Side-chain swaps in a nanobody against a lipocalin-like protein

Target, a lipocalin-like domain-containing protein from Flavobacteriaceae (possibly one domain of it): MKNIKYLFVFLFSVLLSTSCNNDDDNSSDSNDSALIGSWEASDEDEGIEFSIMLTFNSNNSGTLVVESTFDGETETESDNFTWSTSGNKLTIQSSSEPPSILTYSISGNKLTITDEDGDPTILTKV

Starting nanobody: QVQLQESGGGLVQAGGSLRLSCAASGHTSSIKNVGWFRQAPGKEREFVGAIITFLGFPSYADSVKDRFTISRDNAKNTVYLEMNNLKPEDTAVYYCAAITRNIWYSPYEEFYDYWGQGTQVTVSS

This is the structural model for those sequences.
């Protein structure tokens, strides 16, 4: 199953069926606590498993872990970031890059993240 | 469906800097990762670094980590490789490549679906 068309259709269905968790009129210091935790997407291609995990901590820190596993061997890359939310926007900042401003929504155990022109990424809470 | 074109290569003296560009066109919304690879004469192509495009998170081979920077211009579908403190051993053809599958990171070239034609970087002492 190619993820591009299903993810796009799934994203629209999720947005229509759920409200944004951060509709509150909150101060700039108030982040969406529904993000706190770990979220993972994975896929497999020709016996190789690939995954991305985002962890959001309550102190506004976070970690990214990406992995690929083939024949019992795992390649792992990780990084740290800080994060904040405002409305349906999620800002992620690593130390070496300008911040990334993403559109996000949460429906049940699914986190959907979209950069401006890219296909959505759907992660499941772990 | 995705086309990539590198630019910005050339001749530079050791200790100098050079910025390469990788312009993407076609079905660019499917791109998950853009990587940079290089091939020196008589050597196998090797991983330089990559960026997870929707998050803007770069990673680097150890040999270049302190000297090279990968970034993305989200508005223009362009990924950059900024190379500082260049050394003669950085002389190579540099390629950009894209992953469009659900593979958010790989240092292995066989997982990159689309490739540019390459641009020559020559570092003289």
């Amino acid at each position: 199953m190619k993820n591009i068309k299903y993810l796009f259709v799934f994203l629209f269905s999720v947005l229509l069926s759920t409200s944004c968790n951060n509709d509150d009129d909150n101060s700039s210091d108030s982040n969406d606590s529904a993000l706190i935790g770990s979220w993972e997407a994975s896929d497999e291609d020709e016996g190789i498993e690939f995954s991305i995990m985002l962890t959001f901590n309550s102190n506004n820190s976070g970690t990214l872990v990406v992995e690929s596993t083939f024949d019992g061997e795992t390649e792992t890359e990780s990084d740290n970031f800080t994060w904040s939310t405002s409305g349906n926007k999620l800002t992620i900042q690593s130390s070496s890059e300008p911040p990334s401003i993403l559109t996000y929504s949460i429906s049940g155990n699914k986190l959907t993240i979209t950069d401006e022109d890219g296909d959505p990424t759907i992660l499941t809470k772990v | 469906q995705v086309q990539l074109q590198e630019s910005g290569g050339g001749l530079v003296q050791a200790g100098g800097s050079l910025r390469l560009s990788c312009a993407a066109s076609g079905h660019t919304s499917s791109i998950k990762n853009v990587g940079w690879f290089r091939q020196a004469p008589g050597k196998e192509r090797e991983f330089v670094g990559a960026i997870i495009t929707f998050l803007g998170f770069p990673s680097y081979a150890d040999s270049v980590k302190d000297r090279f920077t990968i970034s993305r211009d989200n508005a223009k579908n362009t990924v950059y490789l900024e190379m500082n403190n260049l050394k003669p051993e950085d002389t190579a053809v540099y390629y950009c490549a894209a992953i469009t599958r659900n593979i958010w990171y790989s240092p292995y070239e066989e997982f990159y679906d689309y490739w540019g034609q390459g641009t020559q970087v020559t570092v003289s002492s």

The site lies mostly on the target's strands and mixes hydrophobic and acidic residues. The binder's CDR2 sits against target I52, L64, F81 and I92, its CDR3 covers target I48, F50, V66 and E75, and its CDR1 meets the loop carrying target D119. Numbering runs sequentially along each chain, with no antibody scheme. All structures and effects here come from a prediction model, and real binding may differ. Each round makes swaps in the parent, the best design so far, and is compared with it.

Round 1. Applied to this binder, F to L at position 57 in CDR2 is predicted to be detrimental to binding. The phenylalanine lies against target L64, D79, F81, I92 and S94. Leucine keeps the three hydrophobic partners but loses D79 and S94, and the pose shifts. The pocket seems to suit a broad, flat ring. The parent stays.

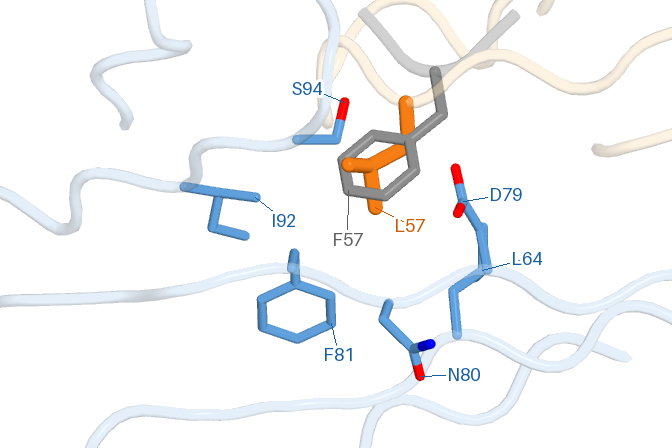
F to L at position 57 beside target L64, D79, F81, I92 and S94, with the old side chain gray, the new one orange and target residues blue. Each close-up shows one of several predicted models, with close polar atoms joined by dashes; the text goes by what most predictions agree on, which may be fewer bonds.

Round 2. Adding S to K at position 30, L to F at 55 and S to T at 59 should make binding weaker. Binder F55 extends the leucine's contact with target L64 to I52, L54, I92 and L102. Binder T59 still meets target E77, and K30 finds no steady partner. The pose moves, however, and binder S29 loses its backbone hydrogen bond to target D119 while F57 leaves target F81. Extra packing may come at the neighbours' expense, though no swap can be singled out.

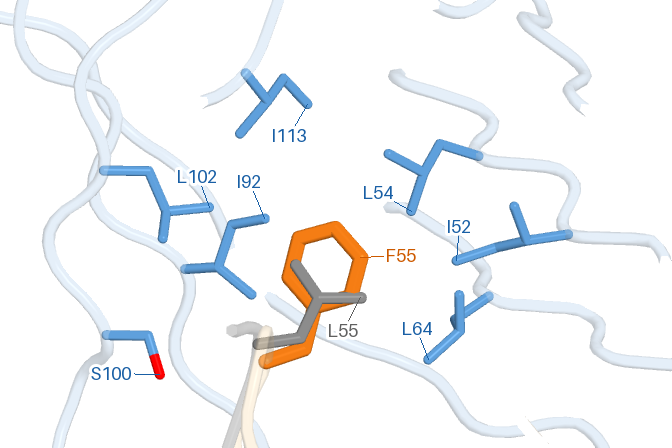
L to F at position 55, with target I52, L54, L64, I92 and L102.

Round 3. The variant with K to R at position 32, I to Q at 52 and F to R at 57 is expected to lose much of its affinity. It yields no reliable complex to inspect. In the parent, binder K32 has no steady contact, binder I52 rests on target V66, and F57 fills its largely hydrophobic pocket. Putting polar or charged groups on those two nonpolar surfaces is a plausible cause.

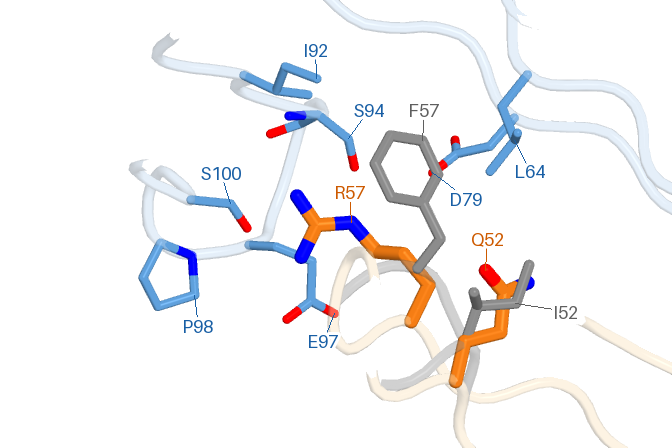
F to R at position 57 and I to Q at 52, with target L64, D79, I92 and S94.

Round 4. Where F to M at position 57 is made, predicted affinity slips. Methionine keeps target L64 and D79 and reaches E77 and S78, but gives up F81, I92 and S94 as the pose shifts. As with leucine, hydrophobicity without the ring's shape appears insufficient.

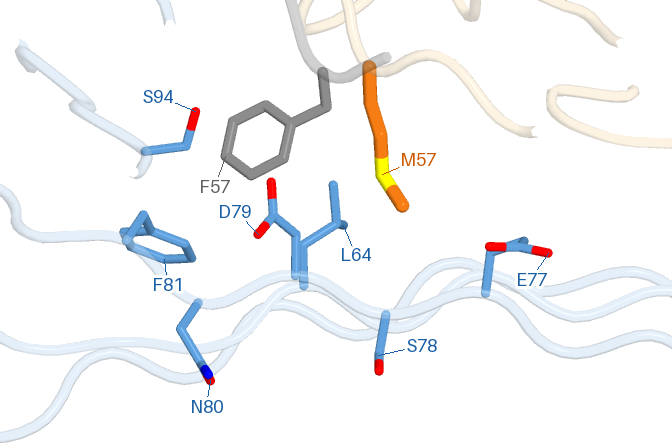
F to M at position 57, with target L64, E77, S78, D79 and F81.

Round 5. Applied together, L to H at position 55, G to R at 56 and F to I at 111 are predicted to be highly detrimental. The model cannot place this binder with confidence. In the parent, L55 lies on target L64, G56 skims target E97 and S100, and F111 covers target I48 and F50. Crowding and added polarity in CDR2 could be responsible, as could the lost ring in CDR3.

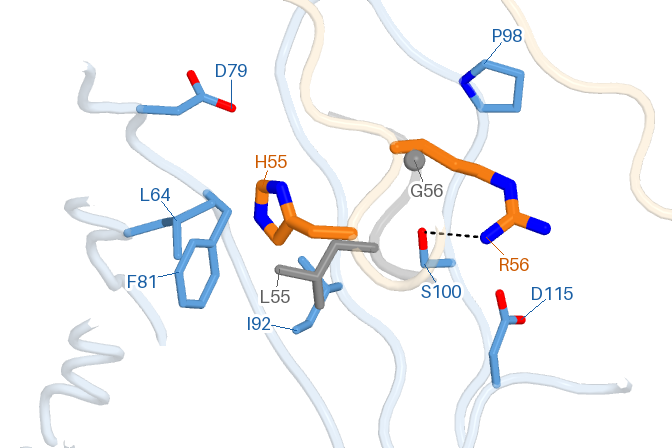
L to H at position 55 and G to R at 56, with target L64, F81, I92 and S100.

Round 6. Introducing T to S at position 53 should weaken binding. The threonine only grazes target D115, and serine has no steady contact. Yet the pose changes: binder F54 leaves target D115 and binder S29 loses its backbone bond to target D119. New polar contacts with target E46 and E97 do not compensate. The branched threonine may help hold CDR2 in shape.

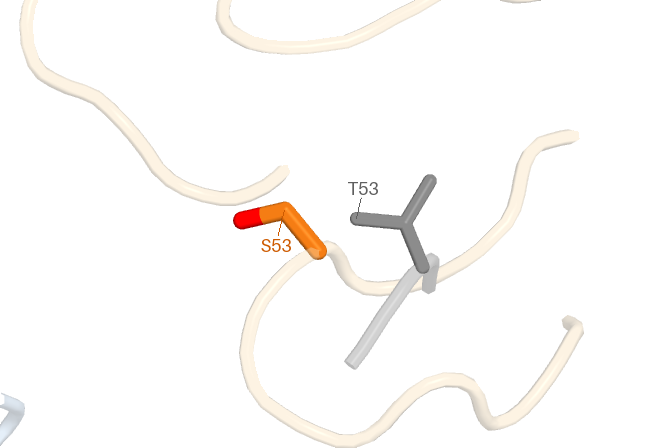
T to S at position 53, with no target residue near enough to be drawn.

Round 7. The variant with S to G at position 29, N to Q at 102 and W to V at 104 is predicted to gain affinity. Binder G29 keeps just the backbone hydrogen bond to target D119. Binder Q102 lies against target T121, whereas the asparagine bonded to target D43. Binder V104 touches only target I52, where tryptophan also covered A41, S42, F50 and S51. In the shifted pose, binder K32 hydrogen-bonds to target T121 and the D119 backbone, and binder R101 settles on target F50. Shedding bulk may let the binder seat better, but the credit belongs to the set. This becomes the parent.

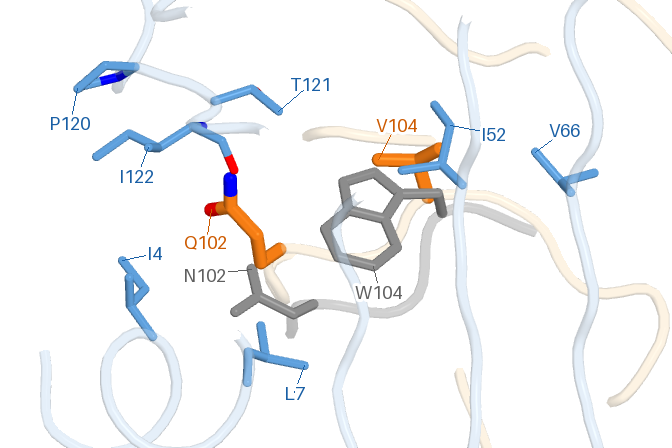
W to V at position 104 and N to Q at 102, with target I52, V66, P120 and T121.

Round 8. Where S to R at position 30, I to S at 103 and F to D at 111 are made, modelled affinity falls. Binder R30, like the serine, only brushes target D119. Binder I103 spans target A41, S42, F50 and S51, but serine keeps only F50. Binder D111 retains target I48 and F50 while losing the ring's contacts with S68, T69 and F70. Thinner hydrophobic cover and an added negative charge against an acidic target probably both hurt.

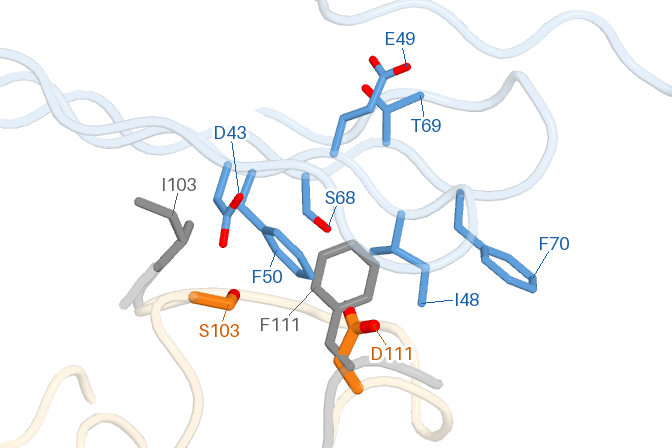
F to D at position 111 and I to S at 103, with target I48, F50, S68, T69 and F70.

Round 9. In this binder, P to F at position 58 is predicted to be very damaging to binding. Both residues lie against target E97. Elsewhere, binder R72 loses a hydrogen bond to target S100 and binder L55 picks up target L64. These small changes do not explain so large a drop. Proline's restraint on the backbone beside binder F57 may be what matters.

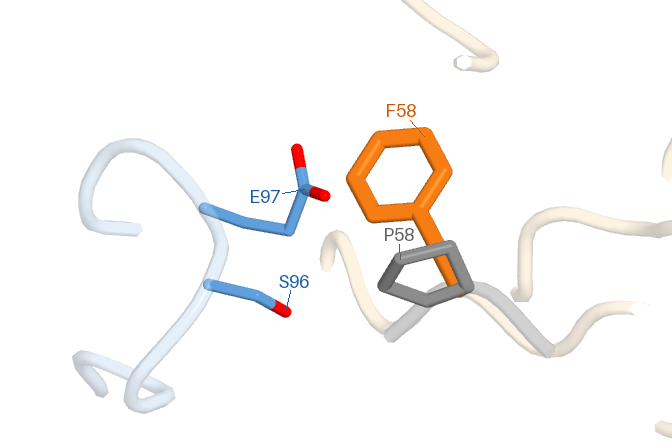
P to F at position 58, with target S96 and E97.

Round 10. Adding K to L at position 32 should loosen binding. Lysine hydrogen-bonds to target T121 and the backbone of D119. Leucine's side chain can do neither and merely grazes T121, while binder R101 and F111 come off target F50. This polar edge seems to need a long hydrogen-bond donor.

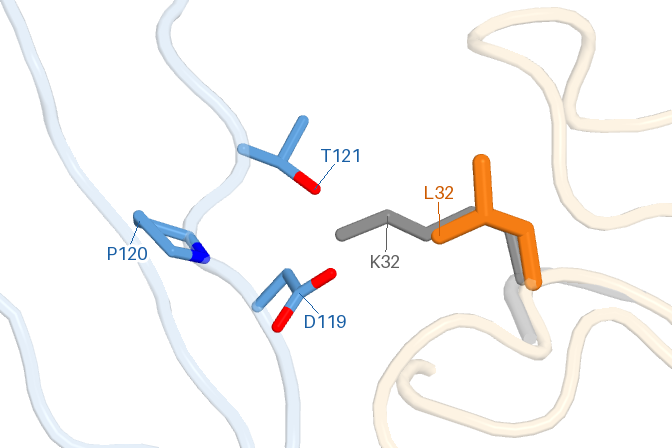
K to L at position 32, with target D119, P120 and T121.

Round 11. The variant with G to N at position 29, Y to F at 105 and S to Y at 106 is expected to lose affinity sharply. Binder N29 bonds to the backbone of target D117, replacing glycine's bond to D119. Binder F105 keeps target V66 but loses E77. Binder Y106 leans on target F50, without the serine's hydrogen bond to target S68. Three contacts with polar residues go at once, so their separate costs are unknown.

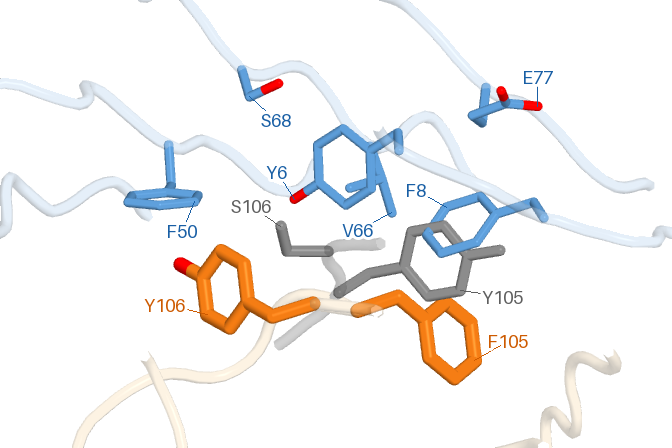
Y to F at position 105 and S to Y at 106, with target F50, V66, S68 and E77.

Round 12. Where Y to W at position 105 is made, predicted affinity climbs. Tyrosine lies on target V66 and E77, and tryptophan keeps both while adding E67, E75 and T76. The wider indole likely helps by spanning two strands, covering the valine and the nonpolar stems of the glutamates. This is the new parent.

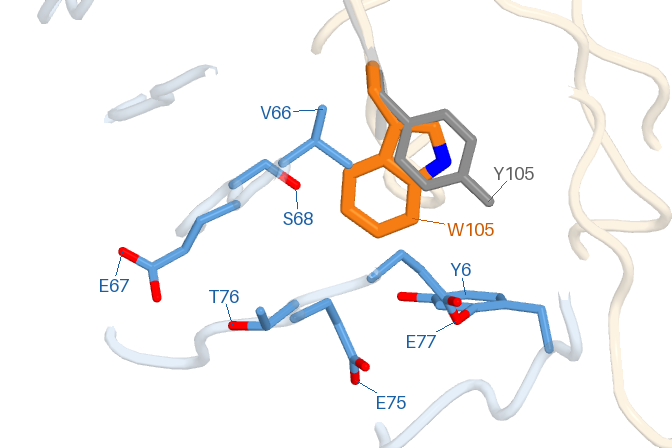
Y to W at position 105, with target V66, E67, E75, T76 and E77.

Round 13. Applied to this binder, L to H at position 55, P to V at 58 and P to Y at 107 are predicted to harm binding severely. No dependable pose emerges. In the parent, the backbone of L55 bonds to target S100, P58 skims target S96 and E97, and P107 rests on target E75. Removing two prolines may loosen both loops, although histidine at 55 also appears in round 5 and could contribute.

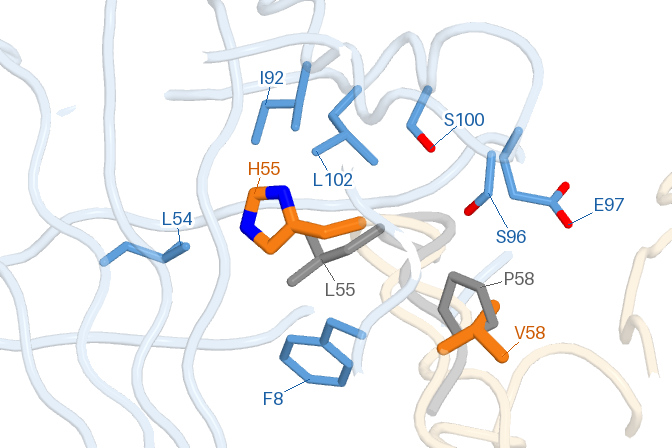
L to H at position 55 and P to V at 58, laid onto the parent's pose, with target L54, I92, S96, E97 and S100.

Round 14. Adding Y to W at position 108 should leave binding about the same. Tyrosine lies across target S68, T69, F70, E73 and E75 and hydrogen-bonds to the E73 backbone. Tryptophan lacks that bond but still covers F70, E73 and E75, which may be enough. The parent keeps its tyrosine.

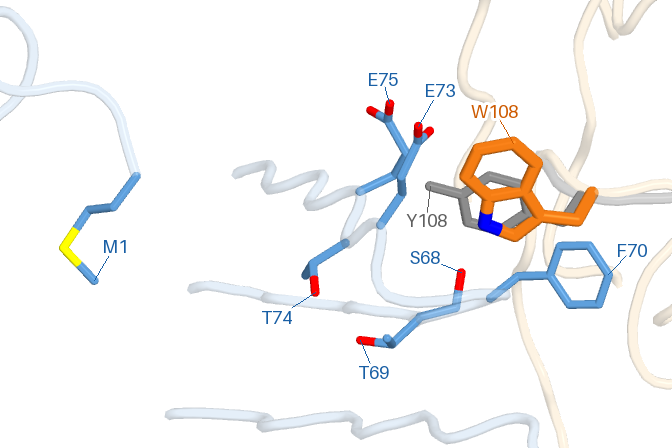
Y to W at position 108, with target S68, T69, F70, E73 and E75.

Round 15. The variant with I to Y at position 51, I to F at 52 and Y to N at 108 is predicted to lose a great deal of affinity. Binder Y51 gains a hydrogen bond to target E116, while binder F52, like the isoleucine, makes only glancing contact. Binder N108 bonds to target E75 but abandons S68, T69, F70 and E73. The pose shifts, and binder G29 and K32 lose their hydrogen bonds to target D119 and T121, though K32 gains a salt bridge to D119. The new polar contacts apparently cannot replace the lost ring and CDR1 bonds.

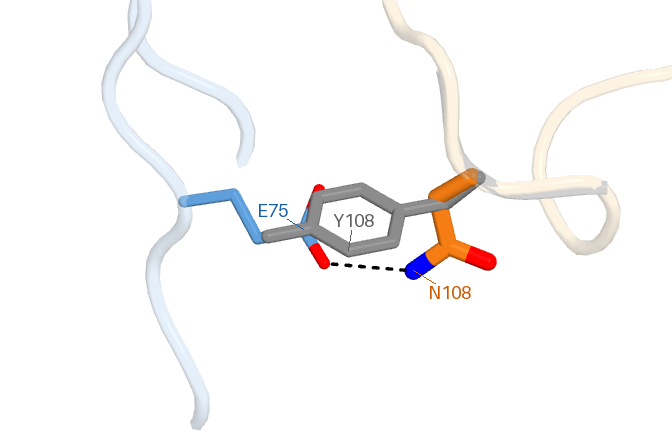
Y to N at position 108 beside target E75, with the old binder laid onto the new pose.

The best design is the one from round 12, which has a confidently modelled interface and is predicted to bind better than the start. It carries S to G at position 29, N to Q at 102, W to V at 104 and Y to W at 105.

Final nanobody: QVQLQESGGGLVQAGGSLRLSCAASGHTGSIKNVGWFRQAPGKEREFVGAIITFLGFPSYADSVKDRFTISRDNAKNTVYLEMNNLKPEDTAVYYCAAITRQIVWSPYEEFYDYWGQGTQVTVSS

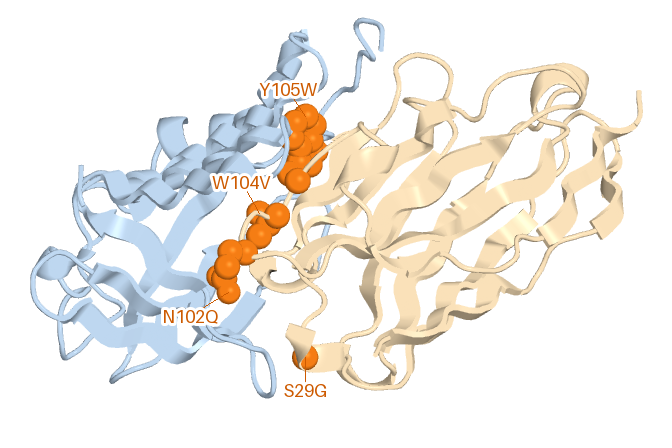
The final complex, with the target pale blue, the binder pale orange and the side chains that differ from the start as orange spheres.

Against this target, the predictions favor broad aromatic side chains over the strands. The clearest cases are phenylalanine at binder 57, against target L64, F81 and I92, and tryptophan at 105, across target V66 and E75 to E77. Binder 108 accepts tyrosine or tryptophan over target F70. Binder I103 and F111 supply hydrophobic cover around target F50, though they are only tested alongside other swaps.

At the edge, the predictions favor lysine at binder 32, bonding to target D119 and T121, with the backbone of G29 also holding D119. They favor keeping binder T53 and P58, perhaps for loop shape. Bigger is not always better, since valine replaces tryptophan at 104 in the best design. Avoid aliphatic replacements at 57 or 32, and be wary of combinations that put polar or charged residues at 55, 57, 103, 108 or 111.